The target is glucosamine 6-phosphate N-acetyltransferase, and the binder is a nanobody, with each chain numbered sequentially.

Target sequence: MEYKVVLGDWDSLQPPARLVRDEVFIQEQKVPVEEEWDDMDKECLHAVAYDKNGETLGTARLLPDGHIGRMAVRKIGRGFGVGGAMLKLLILQAKERGHKEVVLSAQIHAEKFYTRHGFVREGEEYMDAGIPHVQMRHVFV

Starting nanobody: QVQLQESGGGLVQPGGSLRLSCAASGTTGSTNFMGWYRQAPGKERELVASILGDNVFVYAESVEGRFTISRDNVKNTLYLQMNSLKPEDTAMYYCRDIIENSWGQGTQVTVSS

Co-folded model of the target and the binder:
């Protein structure tokens, strides 16, 4: 599957990013609406993936401090490496900014995915938006 | 070791087009992991477009729909087709081999009336 990733700010990418987050987090995972949205989106670098026909496939964000979050891939985009591509891209952007590491809060069911991309679990599990999470870190060498 | 040489920059009017080329020589891993970056005076270097493997094309939102990245594996050359140029696109443009973390010397693009 050929697909495109667009990087931009929230002003530019909010509509497609909200579409993905609504479908994946709110509708599929049942995250309460008030817990999905925060004020940090305006300060983040966003990634949105599209297929060759312009269909939105996924989204993720990189915070100013090197945290990665809001990683979501729509069901129609799963199984094609879309999440990995966005993750690798945001890691590259963090390196370009001069960060020495990236950090994220992984849903437990996605831990193996992040481990394959060089993240290491740290600390104990905790609940966030009703879903078990663990912090994971990737230190650049 | 890969060596990268950009060409195709120049002075162009707003709305015009340019095509940048990046010839890669030496022991390259492939043109499959390469990108174009730009740096305007007083600004940080930023990603413009990249190819990540055979099937992932990346664009900054500011150039999406106007710029197209492509490659010729026979010539070992990366291209950036730049259409509908704006003054904001004025910058030094750099080619990068992402795997080797190698950079070209850059080619200047100036968009002004």

Nothing here was measured at the bench: the structures are computed, and each effect was judged from a structure prediction model's own rating of the interface.

## Mutant 1: V58I

The first mutation, V58I, replaced a valine in the nanobody's second CDR loop with isoleucine. In the presence of V58I, binding to the target was predicted to be greatly diminished, so the starting sequence remained the working design. Val58 had rested against Leu7 and Leu89 of the target, a small nonpolar side chain meeting two others. The mutant could not be placed on the target with confidence, so no new contacts can be read. Isoleucine is just as nonpolar but one carbon larger, and a likely reason is that this site has little room for the extra bulk.

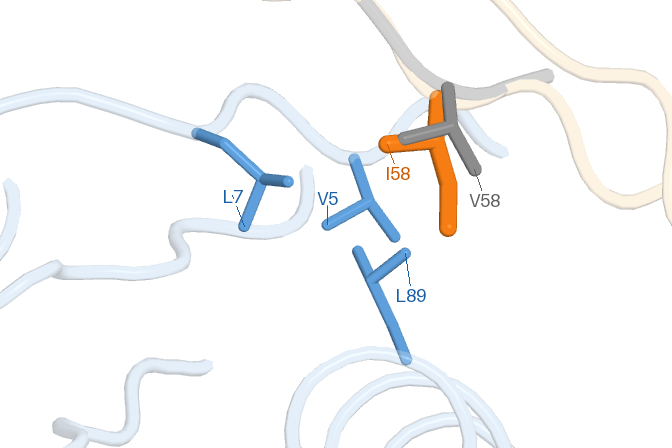
The V58I mutation with target residues Val5, Leu7 and Leu89; the old side chain is gray, the new one orange and the target's residues blue, with the variant laid onto the earlier design's pose. Only one of the repeated predictions is pictured each time, with dashes for its possible hydrogen bonds; some don't hold up in repeat predictions, and the text doesn't count them.

## Mutant 2: T31I

T31I exchanged a small polar threonine in the first CDR loop for a larger, nonpolar isoleucine. In the T31I variant, the predicted bond with the target was about as strong as in the working design, which was therefore kept unchanged. Thr31 had made no lasting contact with the target, and neither did Ile31. A side chain that does not meet the target has little direct means of changing the interface, which probably accounts for the result.

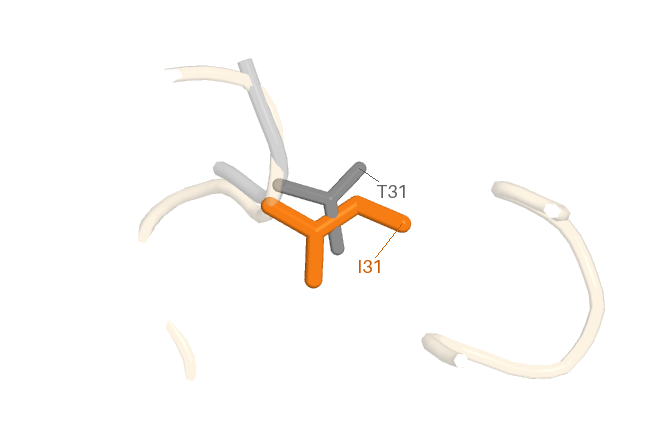
The T31I mutation, with no target residue close enough to be drawn.

## Mutant 3: N55I

N55I put isoleucine in place of an asparagine in the second CDR loop. Binding after N55I was predicted to be weaker, and the mutation was not carried forward. The side chain of Asn55 had hydrogen-bonded to the backbone of the target's Met1, while its own backbone paired with that of Tyr3. No reliable pose was found for the mutant. Isoleucine's side chain cannot form hydrogen bonds, so the loss of the link to Met1 is a plausible cause.

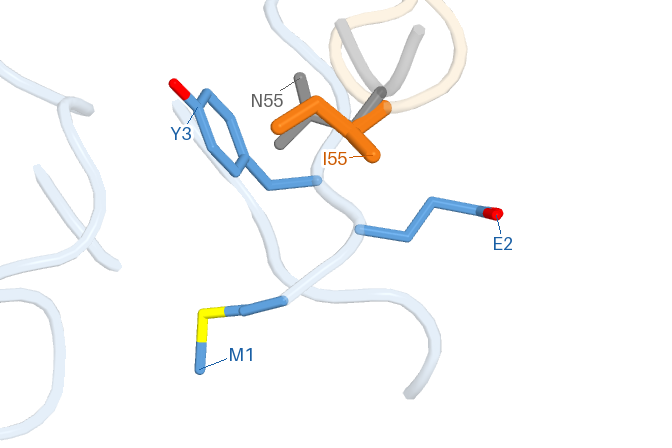
The N55I mutation with target residues Met1, Glu2 and Tyr3.

## Mutant 4: Y59V

Y59V cut a large aromatic residue at the end of the second CDR loop down to valine. With Y59V installed, the nanobody was predicted to prove a far inferior binder, and the working design stood. Tyr59 had lain against the target's Lys4, and its backbone had hydrogen-bonded with the backbones of Val5 and Leu7. The model gave no trustworthy placement for Val59. Valine is much smaller and has no ring, so it probably could not cover Lys4 as tyrosine had.

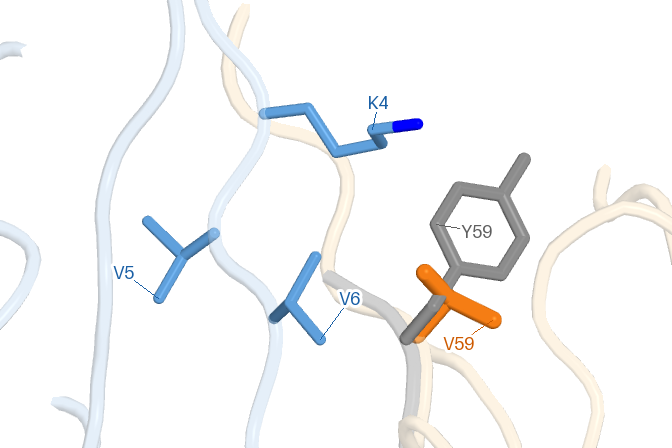
The Y59V mutation with target residues Lys4, Val5 and Val6.

## Mutant 5: L52R and R96I

This mutant carried two mutations: L52R in the second CDR loop and R96I in the third. The model said that L52R and R96I together greatly weakened the interface with the target, and neither was kept. Leu52 had made only slight contact with the target's Leu89, whereas the binder's Arg96 had formed a salt bridge with the target's Glu96. The pair left no dependable pose. One change placed a positive charge near a nonpolar leucine and the other removed the charge that had faced Glu96. Either could have done the harm, and the result cannot separate them.

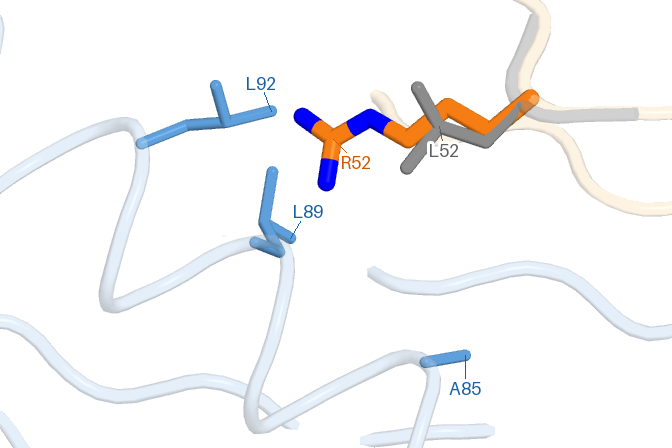
The L52R mutation with target residues Ala85, Leu89 and Leu92, the variant laid onto the earlier design's pose.

## Mutant 6: R96K

Consider R96K, which exchanged one positively charged residue for another in the third CDR loop. Relative to the working design, the predicted affinity of this nanobody for the target was raised, and R96K became part of the working design. Arg96 had formed a salt bridge with the target's Glu96, and Lys96 formed one too. Keeping the positive charge evidently suited this acidic partner, but the contacts do not show why lysine should do better than arginine.

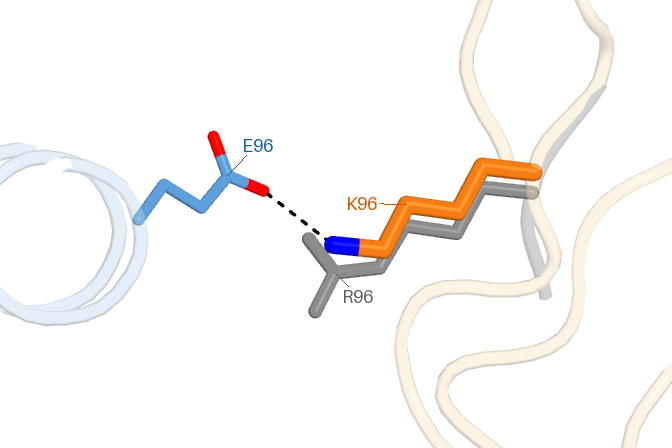
The R96K mutation with target residue Glu96.

## Mutant 7: L52F and F57P

Two positions in the second CDR loop changed together: L52F enlarged a nonpolar side chain, and F57P replaced an aromatic one with proline. In the presence of L52F and F57P, binding to the target was predicted to be far weaker, so both were dropped. Leu52 had been resting on the target's Leu89. Phe57 had lain against Glu2, with its backbone hydrogen-bonded to the backbones of Tyr3 and Val5. No firm pose emerged for the double mutant. Proline's backbone has less capacity for hydrogen bonding, which may have cost the pairing at position 57, but the share due to L52F is unknown.

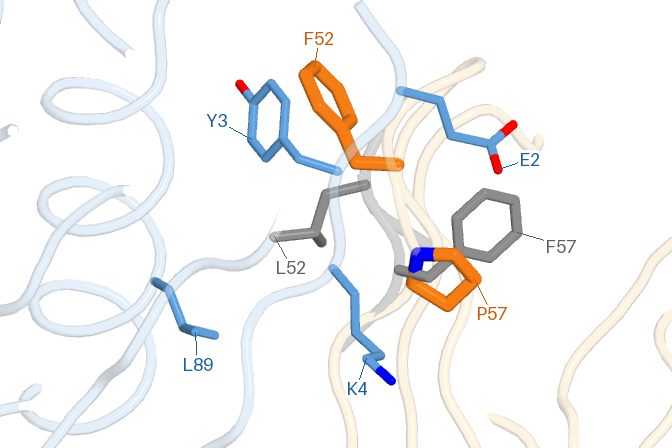
The L52F and F57P mutations with target residues Glu2, Tyr3, Lys4 and Leu89, the variant laid onto the earlier design's pose.

## Mutant 8: T31I and N32D

T31I returned here beside N32D, which gave the neighboring position in the first CDR loop a negative charge. In the variant with T31I and N32D, the predicted bond with the target was weaker than in the working design, and neither mutation was adopted. None of the old or new side chains held a steady contact with the target, so the contacts do not explain the drop. T31I alone had earlier made little difference, which casts some suspicion on N32D or on the combination. That earlier test, however, was made before R96K was in place.

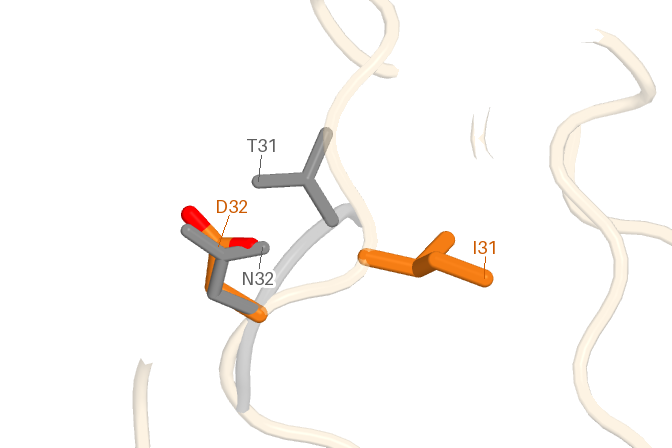
The T31I and N32D mutations, with no target residue close enough to be drawn.

## Mutant 9: T28I and N101D

T28I made a position in the first CDR loop nonpolar, while N101D added a negative charge to the third. Binding after T28I and N101D was predicted to be stronger, and both joined R96K in the working design. Neither position had touched the target steadily before, and neither did so afterward. The contacts therefore offer no explanation, and since the two mutations arrived together, the gain cannot be divided between them.

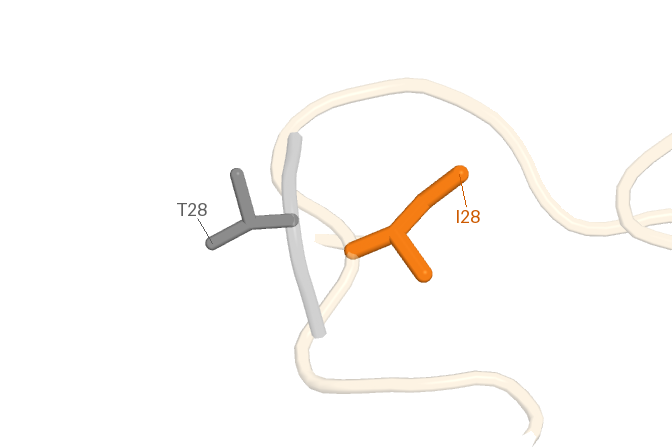
The T28I mutation, with no target residue close enough to be drawn.

## Mutant 10: V58I

V58I was tried again, now alongside R96K, T28I and N101D. With V58I installed, the nanobody was once more predicted to prove a far inferior binder, and valine stayed. As before, Val58 had sat against the target's Leu7 and Leu89, and as before the isoleucine version had no confident placement. The same result in two backgrounds strengthens the inference that this nonpolar site is sensitive to size.

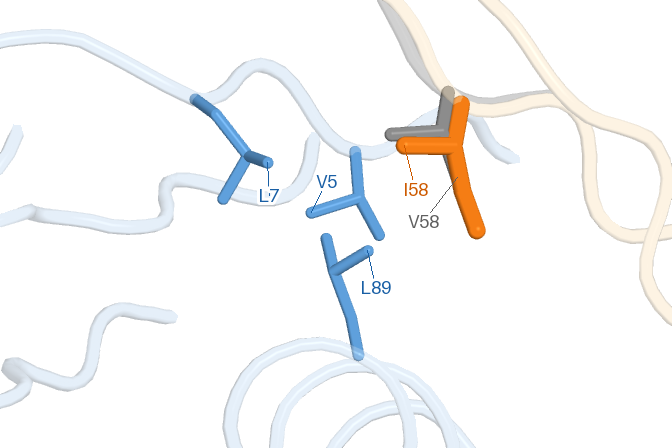
The V58I mutation with target residues Val5, Leu7 and Leu89.

## Mutant 11: V56L

V56L lengthened another nonpolar side chain in the second CDR loop. The model said that V56L weakened the interface with the target, and the working design was retained. Val56 had lain against the target's Tyr3 and Ala85. Leu56 kept both contacts and added Val5, yet losses appeared around it: Leu52 no longer rested on Leu89, and the backbones of Asn55 and Phe57 lost their hydrogen bonds with that of Tyr3. The larger side chain may have gained its own contact at its neighbors' expense.

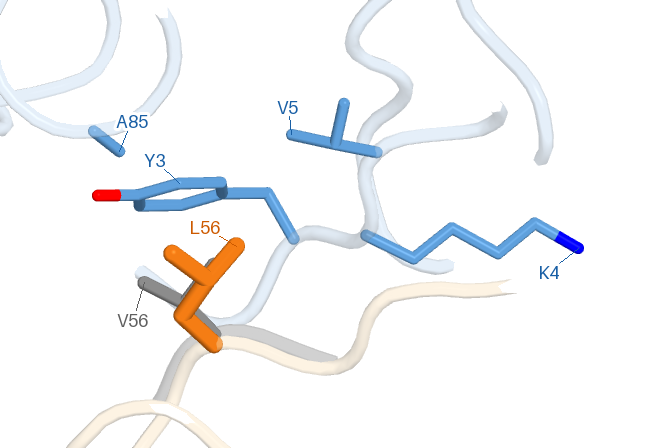
The V56L mutation with target residues Tyr3, Lys4, Val5 and Ala85.

## Mutant 12: V56I

Consider V56I, which tested a differently shaped nonpolar side chain at the same position. Relative to the working design, the predicted affinity of this nanobody for the target was lowered, and the mutation was set aside. Ile56 rested on Tyr3 and Ala85 just as Val56 had, so the contacts do not account for the decline. Isoleucine, like leucine, is larger than valine, and a tight fit here would be consistent with both results.

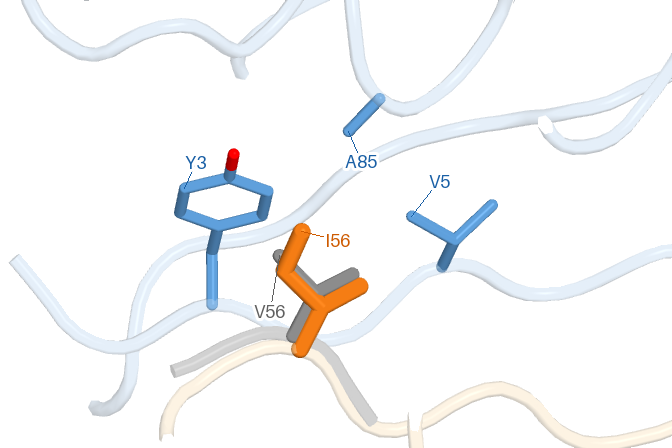
The V56I mutation with target residues Tyr3, Val5 and Ala85.

## Mutant 13: N55D and I98W

N55D changed a neutral side chain in the second CDR loop to an acidic one, and I98W put a large aromatic residue in the third. In the presence of N55D and I98W, binding to the target was predicted to be greatly diminished, so neither was carried forward. Asn55 had hydrogen-bonded through its side chain to the backbone of Met1 and through its backbone to that of Tyr3, while Ile98 had rested on the target's Leu92. No secure pose remained. The new charge and the added bulk are both possible causes, and this mutant cannot tell them apart.

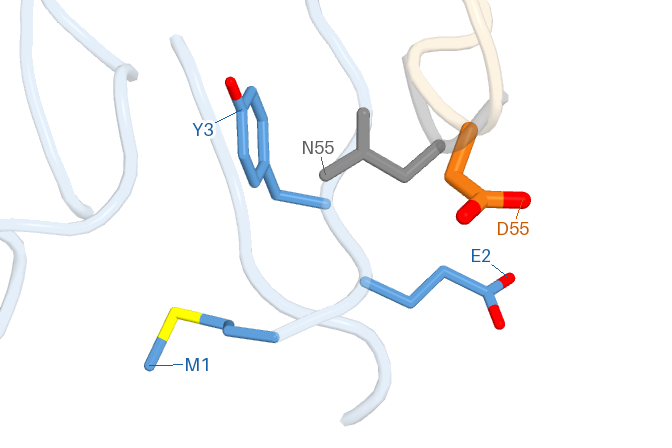
The N55D mutation with target residues Met1, Glu2 and Tyr3.

## Mutant 14: F57K

F57K replaced an aromatic side chain in the second CDR loop with a long, positively charged one. In the F57K variant, the predicted bond with the target was far weaker than in the working design, which kept its phenylalanine. Phe57 had covered the target's Glu2, and its backbone had paired with those of Tyr3 and Val5. Lysine might look promising opposite an acidic residue, but the mutant had no confident pose. A likely reading is that opposite charge did not make up for the lost aromatic surface.

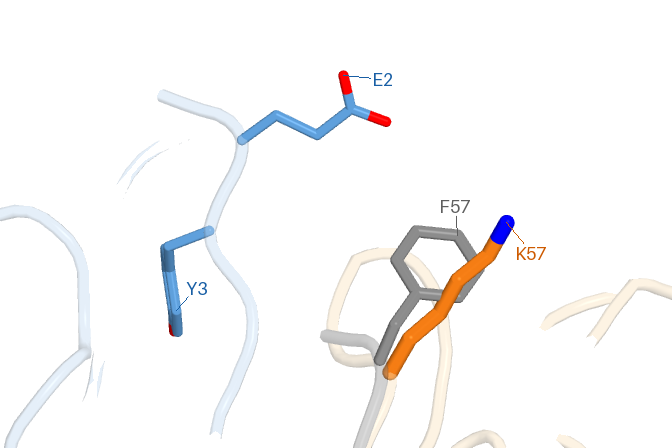
The F57K mutation with target residues Glu2 and Tyr3.

## Mutant 15: Y59S

Y59S tested a small polar residue where valine had been tried before. Binding after Y59S was predicted to be far weaker, and tyrosine was retained. Tyr59 had still been lying against the target's Lys4, with its backbone bonded to those of Val5 and Leu7, and the serine version could not be placed reliably. Valine is nonpolar and serine polar, but both are small and lack a ring, so the shared loss of aromatic bulk is the likelier explanation.

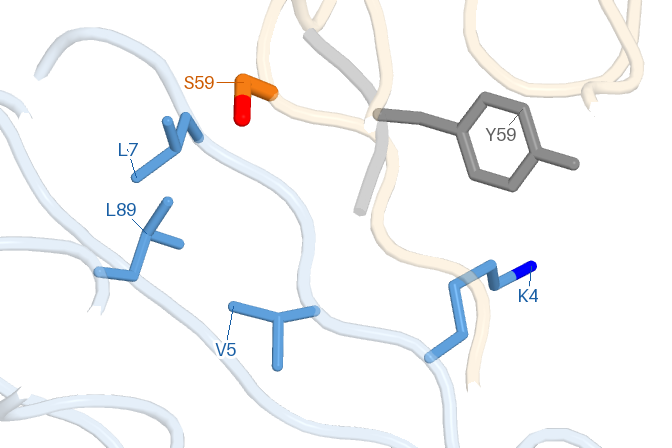
The Y59S mutation with target residues Lys4, Val5, Leu7 and Leu89, the variant laid onto the earlier design's pose.

## Mutant 16: F33W

F33W enlarged an aromatic side chain in the first CDR loop. With F33W installed, the nanobody was predicted to prove a far superior binder, and the mutation entered the working design. Phe33 had made no steady contact with the target, whereas Trp33 lay against Lys88, Leu89 and Leu92. Nearby, Leu52 moved its contact from Leu89 to Ala85. Tryptophan's larger aromatic surface probably let it reach a part of the target that phenylalanine had left uncovered.

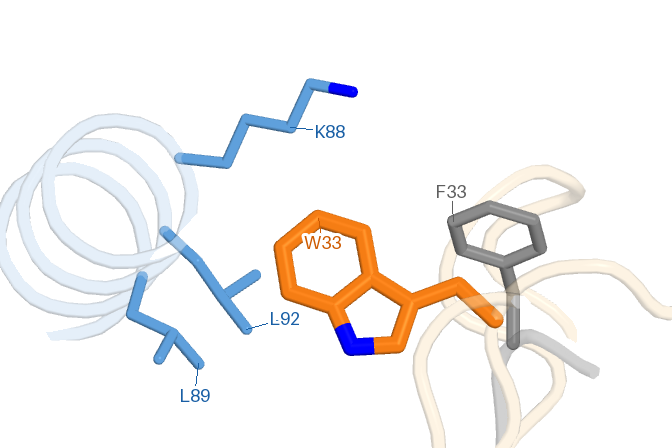
The F33W mutation with target residues Lys88, Leu89 and Leu92.

## The final design

The last working design was the best overall, and was predicted to bind far better than the starting nanobody. It carried four mutations: T28I, F33W, R96K and N101D.

Final nanobody: QVQLQESGGGLVQPGGSLRLSCAASGTIGSTNWMGWYRQAPGKERELVASILGDNVFVYAESVEGRFTISRDNVKNTLYLQMNSLKPEDTAMYYCKDIIEDSWGQGTQVTVSS

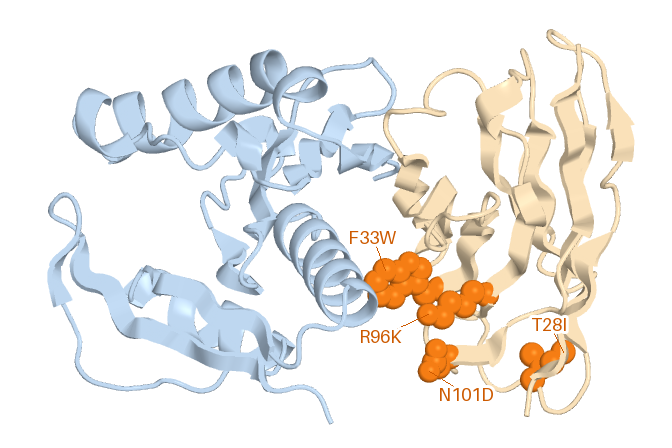
The whole final complex, with the target pale blue, the binder pale orange and the side chains that differ from the start shown as orange spheres.

## What this target wants from a binder

The predictions favor a binder that meets two neighboring surfaces: the target's first strand, around residues 3 to 8, and the helix carrying Ala85, Lys88, Leu89, Leu92 and Glu96.

Along the strand, the binder's second CDR loop did most of the work, largely through backbone hydrogen bonds. Position 58 favored valine over isoleucine in both tests, and position 56 favored valine over leucine or isoleucine, so extra bulk is best avoided at both. Position 59 called for a large aromatic side chain over Lys4. Position 57 favored phenylalanine: lysine failed on its own, while proline was tested only beside L52F. At position 55, asparagine suited the target's backbone; isoleucine was predicted to be worse, and the case against aspartate is clouded by I98W. Glu61 and Glu64 also made contacts, including a salt bridge from Glu64 to Lys4, but were never varied.

Against the helix, the clearest gain came from tryptophan at position 33, a broad aromatic surface over Lys88 and the two leucines. Position 96 favored a positive charge facing the target's Glu96, with lysine ahead of arginine; isoleucine there was tried only together with L52R. Leucine at 52 and isoleucine at 98 supplied nonpolar contact, but their replacements were tested only in pairs, so their requirements remain uncertain.

Some effects lay beyond direct contact. T28I and N101D helped as a pair without touching the target, and T31I with N32D hurt in the same silent way. Such positions are worth testing, though contacts alone would not have predicted their effects.